The binder covers a surface near the C-terminus of a universal stress protein from Betaproteobacteria, where a helix runs through a short loop into a largely hydrophobic β-strand.

Target sequence: MFKRILCATDGSKRSTHAVRTAAALAAGPGATLTLVHVTPDYRTPYYPDGVMIDWPSEKDYKRDCKAAAEKVFEKDVETARKEGAEAQSLHLFGDSPADQILAAAKKNKADLIVMASHGRRGFEALLLGSETQKVLAIATVPVLVVR

The binder is a nanobody, starting from this sequence: QVQLVESGGGLVQAGDSLRLSCAASGRTSGIFVMGWFRQALGKEREFVAVIYWDSGNKYYTDSVKGRFTISRDNAKNTVYLQMNSLKPEDTAVYYCARRYFRRDVIFVGGEDDLYWGQGTQVTVSS

Backbone model:
Amino acid sequence: MFKRILCATDGSKRSTHAVRTAAALAAGPGATLTLVHVTPDYRTPYYPDGVMIDWPSEKDYKRDCKAAAEKVFEKDVETARKEGAEAQSLHLFGDSPADQILAAAKKNKADLIVMASHGRRGFEALLLGSETQKVLAIATVPVLVVR
Amino acid sequence: QVQLVESGGGLVQAGDSLRLSCAASGRTSGIFVMGWFRQALGKEREFVAVIYWDSGNKYYTDSVKGRFTISRDNAKNTVYLQMNSLKPEDTAVYYCARRYFRRDVIFVGGEDDLYWGQGTQVTVSS
Repeated sequence: MFKRILCATDGSKRSTHAVRTAAALAAGPGATLTLVHVTPDYRTPYYPDGVMIDWPSEKDYKRDCKAAAEKVFEKDVETARKEGAEAQSLHLFGDSPADQILAAAKKNKADLIVMASHGRRGFEALLLGSETQKVLAIATVPVLVVR
Repeated sequence: QVQLVESGGGLVQAGDSLRLSCAASGRTSGIFVMGWFRQALGKEREFVAVIYWDSGNKYYTDSVKGRFTISRDNAKNTVYLQMNSLKPEDTAVYYCARRYFRRDVIFVGGEDDLYWGQGTQVTVSS
């Protein structure tokens, strides 16, 4: 029985299936569900010729990304509630979602990671997106991949 | 059943190179990844590098990118870790690992399909 479930979400239809499945597993007594959404790190562009552009500050970028993540979490928390689970939300910044998911799983002592499959590729052994492939290659706890 | 045997560890100086090998024996067919973890004294075991056997896709922890290279020899069922520009913080016991995947399940397990070698010590002195 899994007690500390961490589910990755990006607001896509496939991640909604993953959230629903994770919530069903977390609906049992004593289980927790944490939803993780990863946003790319703040970057300032380099423009040759000294072109002045209206580029958001790090503060504005983080505020906007947090607002966007909140909308994803509102949908996913409702999905989890319909399955009988109360989900906690964790918004992270990083250029590698797989690395952030793995780090969050370790920090939160997750005993299960739930992820979406994210489509078909020419990789005939496993039909997985690149972030899911990386999580599966590295994780030392169980990973449930939802198709 | 799979047995993994590491070799190639030793004592070297900072800036040196070292190549680790891990030969797999027993059942060697299937869908799997193979690679390296390390454990420094008093620390938890950490990921170093891994390769998907069929596709050749490779992943590295950030602290070794550009210095370490994982590779495989299909005919010898052996994975290698070429370690260049070694640093004292690379000192650890290096463990070879192999994890099998089942093609037709939505649950990809934790430790039930995970096999470890005995470990080989790498010591990098300044």

Residues are numbered sequentially along each chain, without an antibody numbering scheme. Every structure and binding outcome here is computed, not measured. Each step mutates the template, the best design so far.

## Step 1: D54E

Binder D54, in CDR2, just grazes target A125. How does D54E affect the predicted favourability of binding?

Prediction: It goes down sharply. The variant cannot be placed reliably on the target. Glutamate keeps the charge and adds only one methylene, so this faint contact does not explain the loss. The template stays.

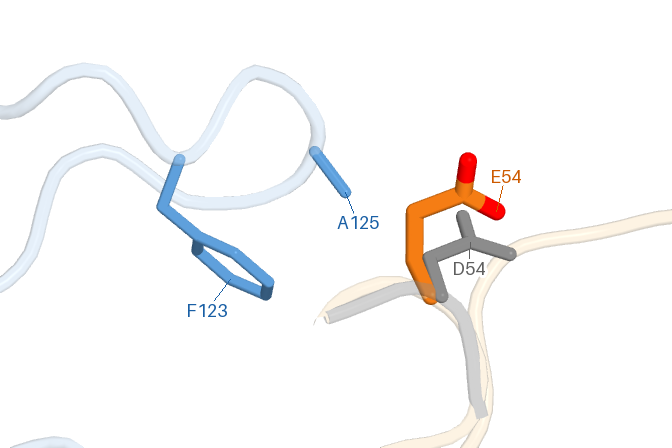
D54E overlaid on the template's pose near target F123 and A125, with the old side chain gray, the new one orange and target residues blue. Only one of the repeated predictions is pictured each time, with dashes for its possible hydrogen bonds; some don't hold up in repeat predictions, and the text doesn't count them.

## Step 2: I31A and V108L

In CDR1, I31 rests against target A125 and L126. In CDR3, V108 contacts target L136 and forms a backbone hydrogen bond with V143. Would I31A with V108L make the modelled binding worse or better?

Prediction: Neither, to any real extent. A31 has no stable contact, and L108 only brushes P142 and V143. Binder R99 gains contacts with target A139 and V141, and binder L114 with T140, which may offset the losses. Neither mutation is kept.

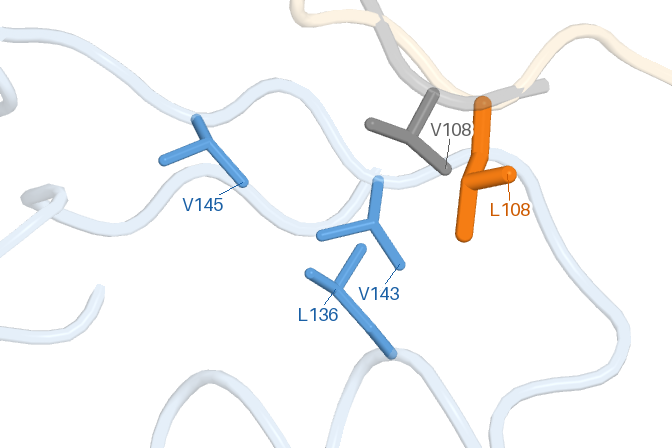
V108L beside target L136, V143 and V145.

## Step 3: Y52M and Y59R

Both tyrosines are in CDR2. Y52 lies against target F123, L126, Q133 and A137 and hydrogen-bonds to the Q133 backbone, while Y59 covers K134 and A137. Would you expect Y52M with Y59R to destabilise the complex?

Prediction: Yes, severely. No dependable pose emerges. Methionine lacks the ring and hydroxyl, and arginine would bring positive charge near K134; either could be responsible. The template stays.

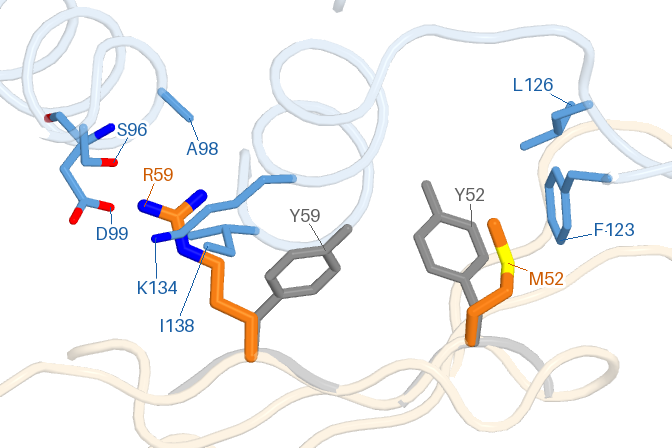
Y52M and Y59R overlaid on the template's pose, with target residues including F123, L126 and K134.

## Step 4: D54N and F107L

D54 skims target A125, while F107, in CDR3, sits against the target's hydrophobic F2, P142 and L144. Is D54N with F107L likely to harm binding?

Prediction: Yes, badly, and the pose becomes uncertain. Leucine may cover that patch less fully than a ring, but step 1 shows that changing D54 alone can be costly. Both are discarded.

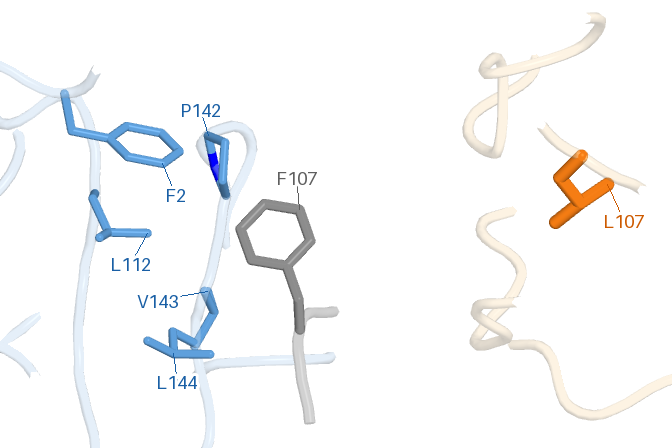
F107L overlaid on the template's pose, among target F2, L112, P142, V143 and L144.

## Step 5: S55T

S55, in CDR2, touches target F123. After S55T, does predicted binding go down?

Prediction: No, it stays about level. T55 makes no lasting contact, suggesting that the touch on F123 contributes little. The template is unchanged.

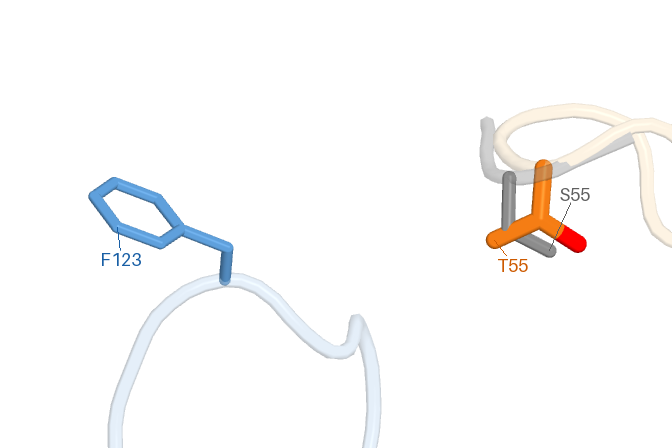
S55T near target F123.

## Step 6: S55G and F101L

S55 meets target F123, and F101, in CDR3, leans on target L126 and L136. What do S55G and F101L do to the computed favourability of binding?

Prediction: It goes up. G55 has no stable contact and L101 only grazes L136. Elsewhere, binder L114 gains contact with T140, and binder K65 is no longer close to the like-charged target K134. Smaller side chains may let the binder settle differently, though neither can be credited alone. Both enter the template.

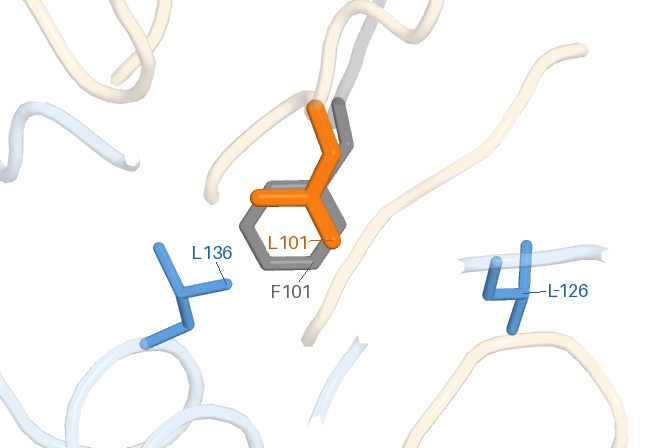
F101L beside target L126 and L136.

## Step 7: V33M and R103G

V33, in CDR1, sits against A137 on the target helix, and R103, in CDR3, brushes target R147. Would V33M with R103G make the modelled binding worse or better?

Prediction: Much worse, with no trustworthy pose. Methionine may crowd the helix, or glycine may loosen CDR3. Neither is carried forward.

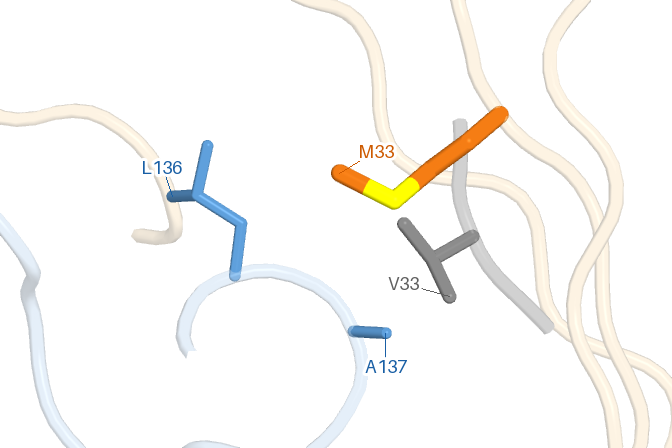
V33M beside target L136 and A137.

## Step 8: R102P and L114F

In CDR3, R102 has no stable target contact, while L114 rests on target T140. Would you expect R102P with L114F to destabilise the complex?

Prediction: No, it is likely stabilised. P102 grazes L126, and F114 lightly spans A137 through T140. Binder F107 and V108 gain side-chain contact with target V143, and E111 gains a backbone hydrogen bond with T140, although W116 leaves T140. Proline may stiffen the loop while the ring helps seat it, but their shares are unknown. Both join the template.

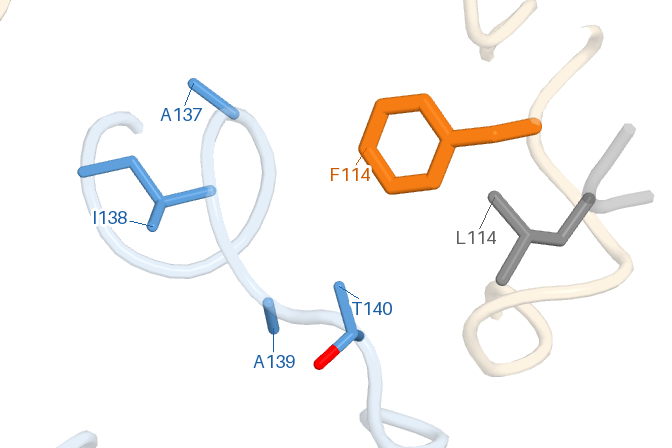
L114F alongside target A137, I138, A139 and T140.

## Step 9: R103K and F114V

R103 now skims target A125 and L126, and F114 skims A137 through T140. Is R103K with F114V likely to harm binding?

Prediction: Yes, it is likely harmful. Neither new residue holds a contact, and binder F107 and V108 lose their packing against V143, as does E111 against T140. Valine may be too short to support the loop, though lysine could also contribute. The template stays.

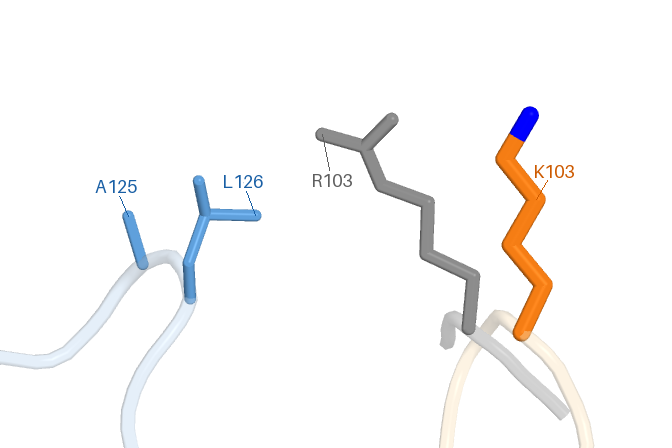
R103K near target A125 and L126.

## Step 10: G110R

G110, in CDR3, lightly touches target T140, V141 and P142. Does predicted binding fall after G110R?

Prediction: Yes, steeply. R110 makes contact with P142, but binder F37 loses T140, Y59 loses A137 and F107 loses L144. The new side chain probably displaces the binder, trading several contacts for one. Glycine stays.

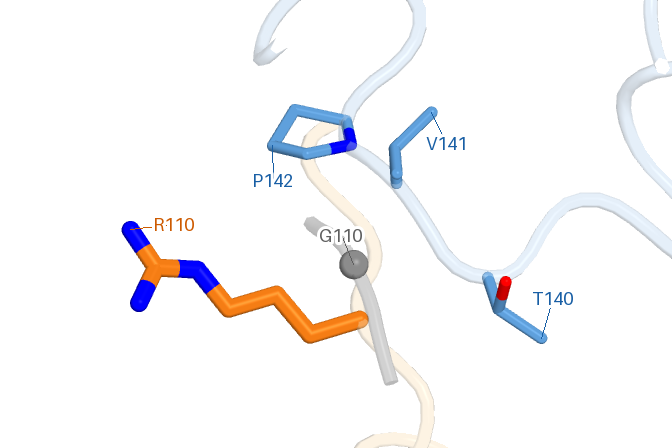
G110R beside target T140, V141 and P142.

## Step 11: Y52V and F114M

Y52 contacts target L126, Q133 and A137 and hydrogen-bonds to the Q133 backbone; F114 brushes A137 through T140. How do Y52V and F114M affect the predicted favourability of binding?

Prediction: It drops a long way. V52 has no stable contact, M114 only grazes T140, and binder V50 loses A137. Valine probably cannot replace tyrosine's reach and hydrogen bond, although two rings are removed at once. Both mutations are dropped.

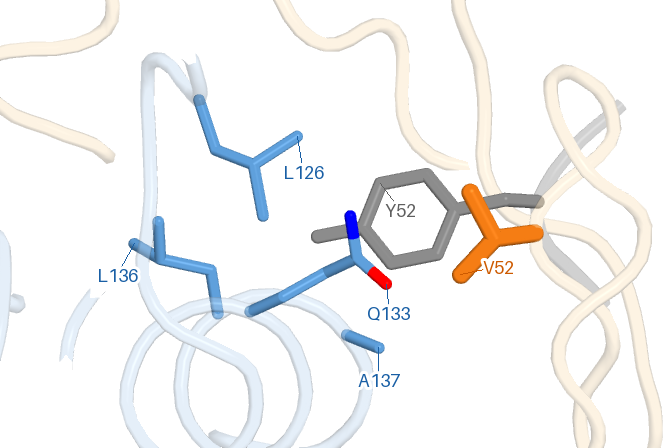
Y52V with target L126, Q133, L136 and A137.

## Step 12: I106Q

I106, in CDR3, forms a backbone hydrogen bond with V145 of the target strand. Would I106Q make the modelled binding worse or better?

Prediction: Better. Q106 keeps the same bond, so the contacts do not explain the gain. Perhaps a polar side chain suits a position that binds through its main chain. I106Q enters the template.

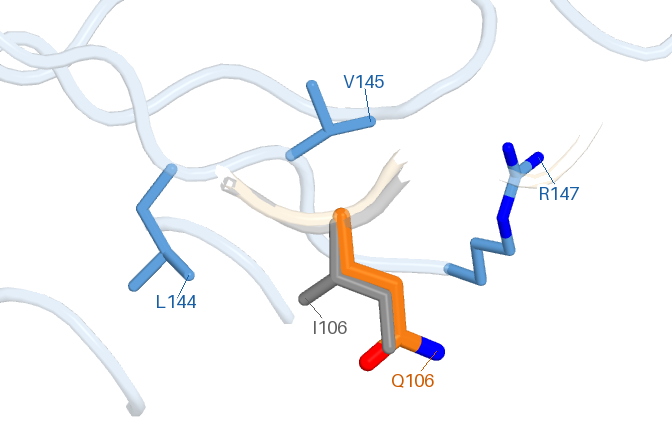
I106Q beside target L144, V145 and R147.

## Step 13: G110A and E111T

G110 skims target T140 through P142, and its neighbour E111 rests against T140, bonding to it backbone to backbone. Would you expect G110A with E111T to destabilise the complex?

Prediction: Yes, greatly. A110 now brushes P142 through L144, and T111 hydrogen-bonds to V143 instead. Binder F107 loses V143 and L144, and V105 loses its bond to R147. CDR3 appears to have slipped along the strand. The template stays.

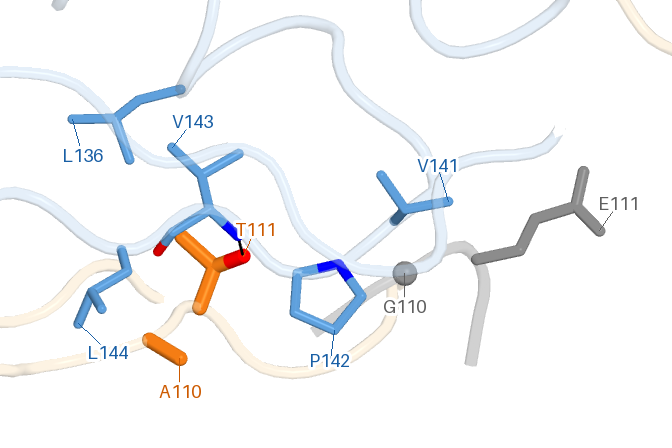
G110A and E111T, with the old binder overlaid on the new pose, near target L136 and V141 through L144.

## Step 14: V33M

V33 lies against target A137. Is V33M on its own likely to harm binding?

Prediction: Yes, very much. M33 reaches both L136 and A137, and binder F114 settles onto T140, but L101 loses L136 and F107 loses V143. The longer side chain probably takes space that CDR3 needs, which could also account for step 7. Valine stays.

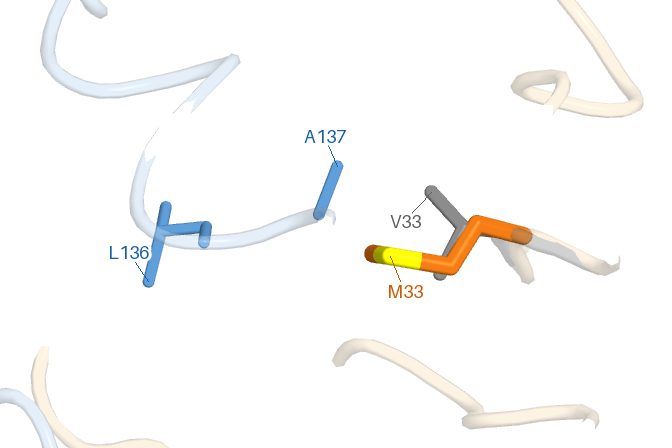
V33M against target L136 and A137.

## Step 15: Y52D and G110L

Y52 contacts target Q133 and A137, with its hydrogen bond to the Q133 backbone, and G110 grazes T140 through P142. After Y52D and G110L, does predicted binding go down?

Prediction: Yes, a long way, and no reliable pose remains. Aspartate puts a short, charged group where a ring lay, and leucine adds bulk where there was none. Either might suffice, and neither is kept.

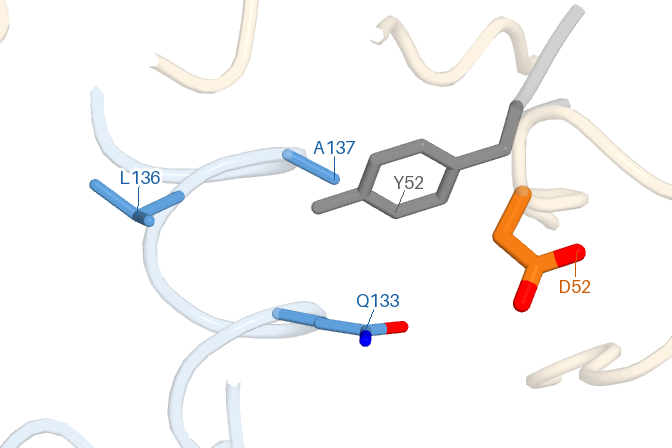
Y52D beside target Q133, L136 and A137.

## Step 16: G110R and F114L

G110 brushes target T140 through P142, and F114 brushes A137, A139 and T140. What do G110R and F114L do to the computed favourability of binding?

Prediction: It falls sharply. R110 has no stable contact, while L114 rests on T140. Despite some gains elsewhere, binder L101 loses L136, V105 loses R147, and F107 trades P142 for target L112. Given step 10, arginine is the likelier cause. The template stays.

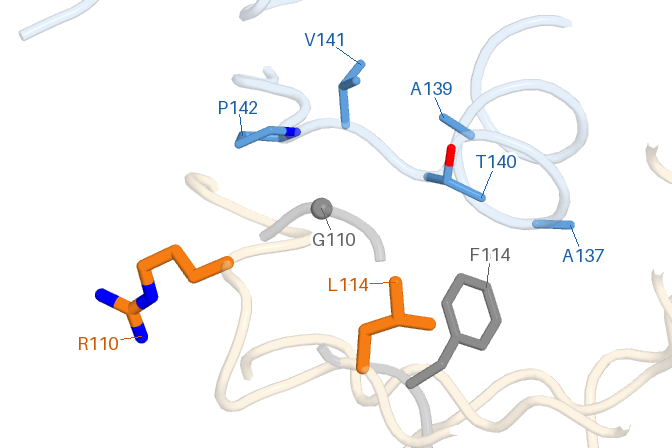
F114L and G110R with target A137 and A139 through P142.

## Step 17: Y59D and F114M

Y59 covers target K134 and A137, while F114 lightly meets A137, A139 and T140. Would Y59D with F114M make the modelled binding worse or better?

Prediction: Far worse. D59 touches only K134, and M114 holds no contact. Binder Y52 and N57 lose their hydrogen bonds to Q133, and F37 loses T140. An opposite charge beside K134 looks attractive, but apparently cannot make up for two lost rings. Both are discarded.

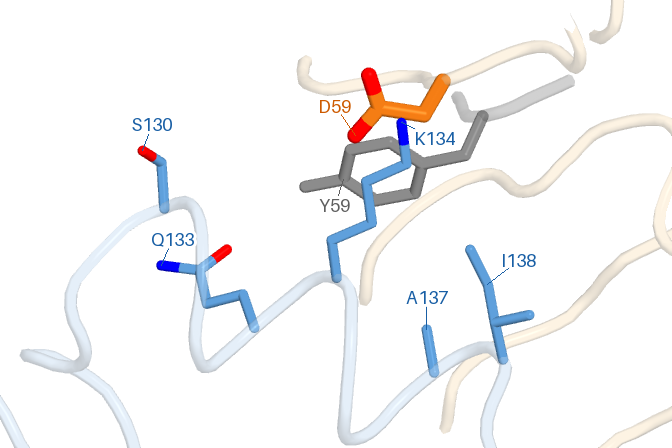
Y59D with target S130, Q133, K134, A137 and I138.

## Step 18: G110Q and E111N

G110 skims target T140 through P142, and E111 holds T140 through packing and a backbone hydrogen bond. Would you expect G110Q with E111N to destabilise the complex?

Prediction: Yes, markedly. Neither new residue keeps a contact, binder L101 loses L136, and F107 and V108 lose their packing against V143. Once more, a side chain at position 110 may distort the loop, though E111N could share the blame. The template stays.

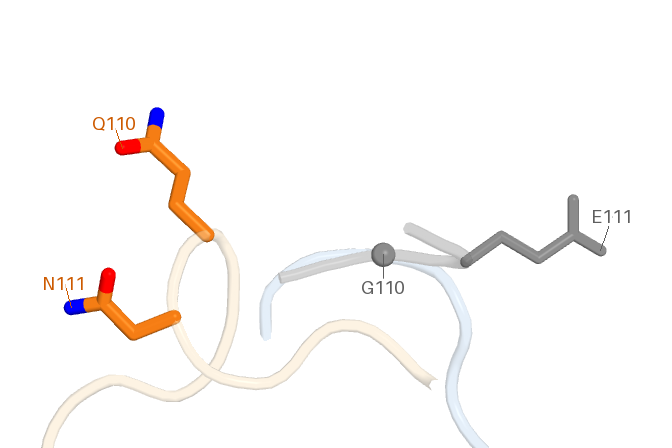
G110Q and E111N, with the old binder overlaid on the new pose and no target residue close enough to draw.

## What the predictions favour

The best design carries S55G, F101L, R102P, I106Q and L114F. Its predicted binding is far better than the starting design's, and its interface is modelled with confidence.

Final sequence: QVQLVESGGGLVQAGDSLRLSCAASGRTSGIFVMGWFRQALGKEREFVAVIYWDGGNKYYTDSVKGRFTISRDNAKNTVYLQMNSLKPEDTAVYYCARRYLPRDVQFVGGEDDFYWGQGTQVTVSS

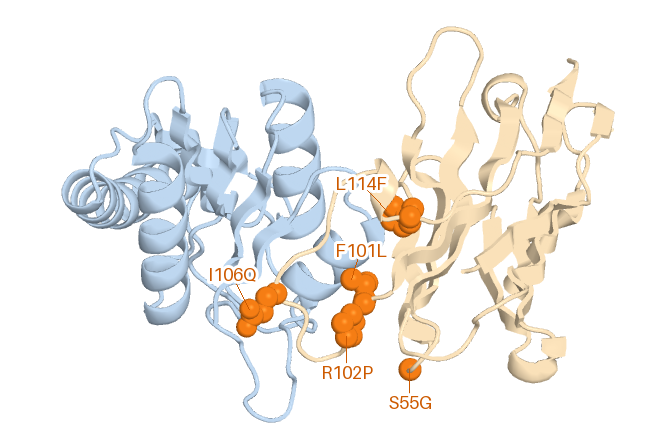
The final complex, with the target pale blue, the binder pale orange and the side chains that differ from the start as orange spheres.

Along the target strand, the predictions favour backbone pairing: binder Q106 with V145, V108 with V143, and E111 with T140 in the preceding loop. Glutamine does better than isoleucine at 106, while hydrophobic F107 covers target F2 and P142 through L144. The combination of leucine at 101, proline at 102 and phenylalanine at 114 suits this loop.

On the target helix, A137 is surrounded by binder V33, V50, Y52 and Y59. The predictions favour a compact hydrophobic residue at 33 and tyrosines at 52 and 59, although the tyrosines were only replaced alongside other mutations. Framework F37 and F47 cover target T140 and I138, and E44 forms a salt bridge with K106.

Position 55 tolerates several small residues, but the predictions argue against replacing D54, lengthening V33 or giving G110 a side chain. They favour a binder that keeps its fit along both helix and strand over one that gains a single contact by adding bulk.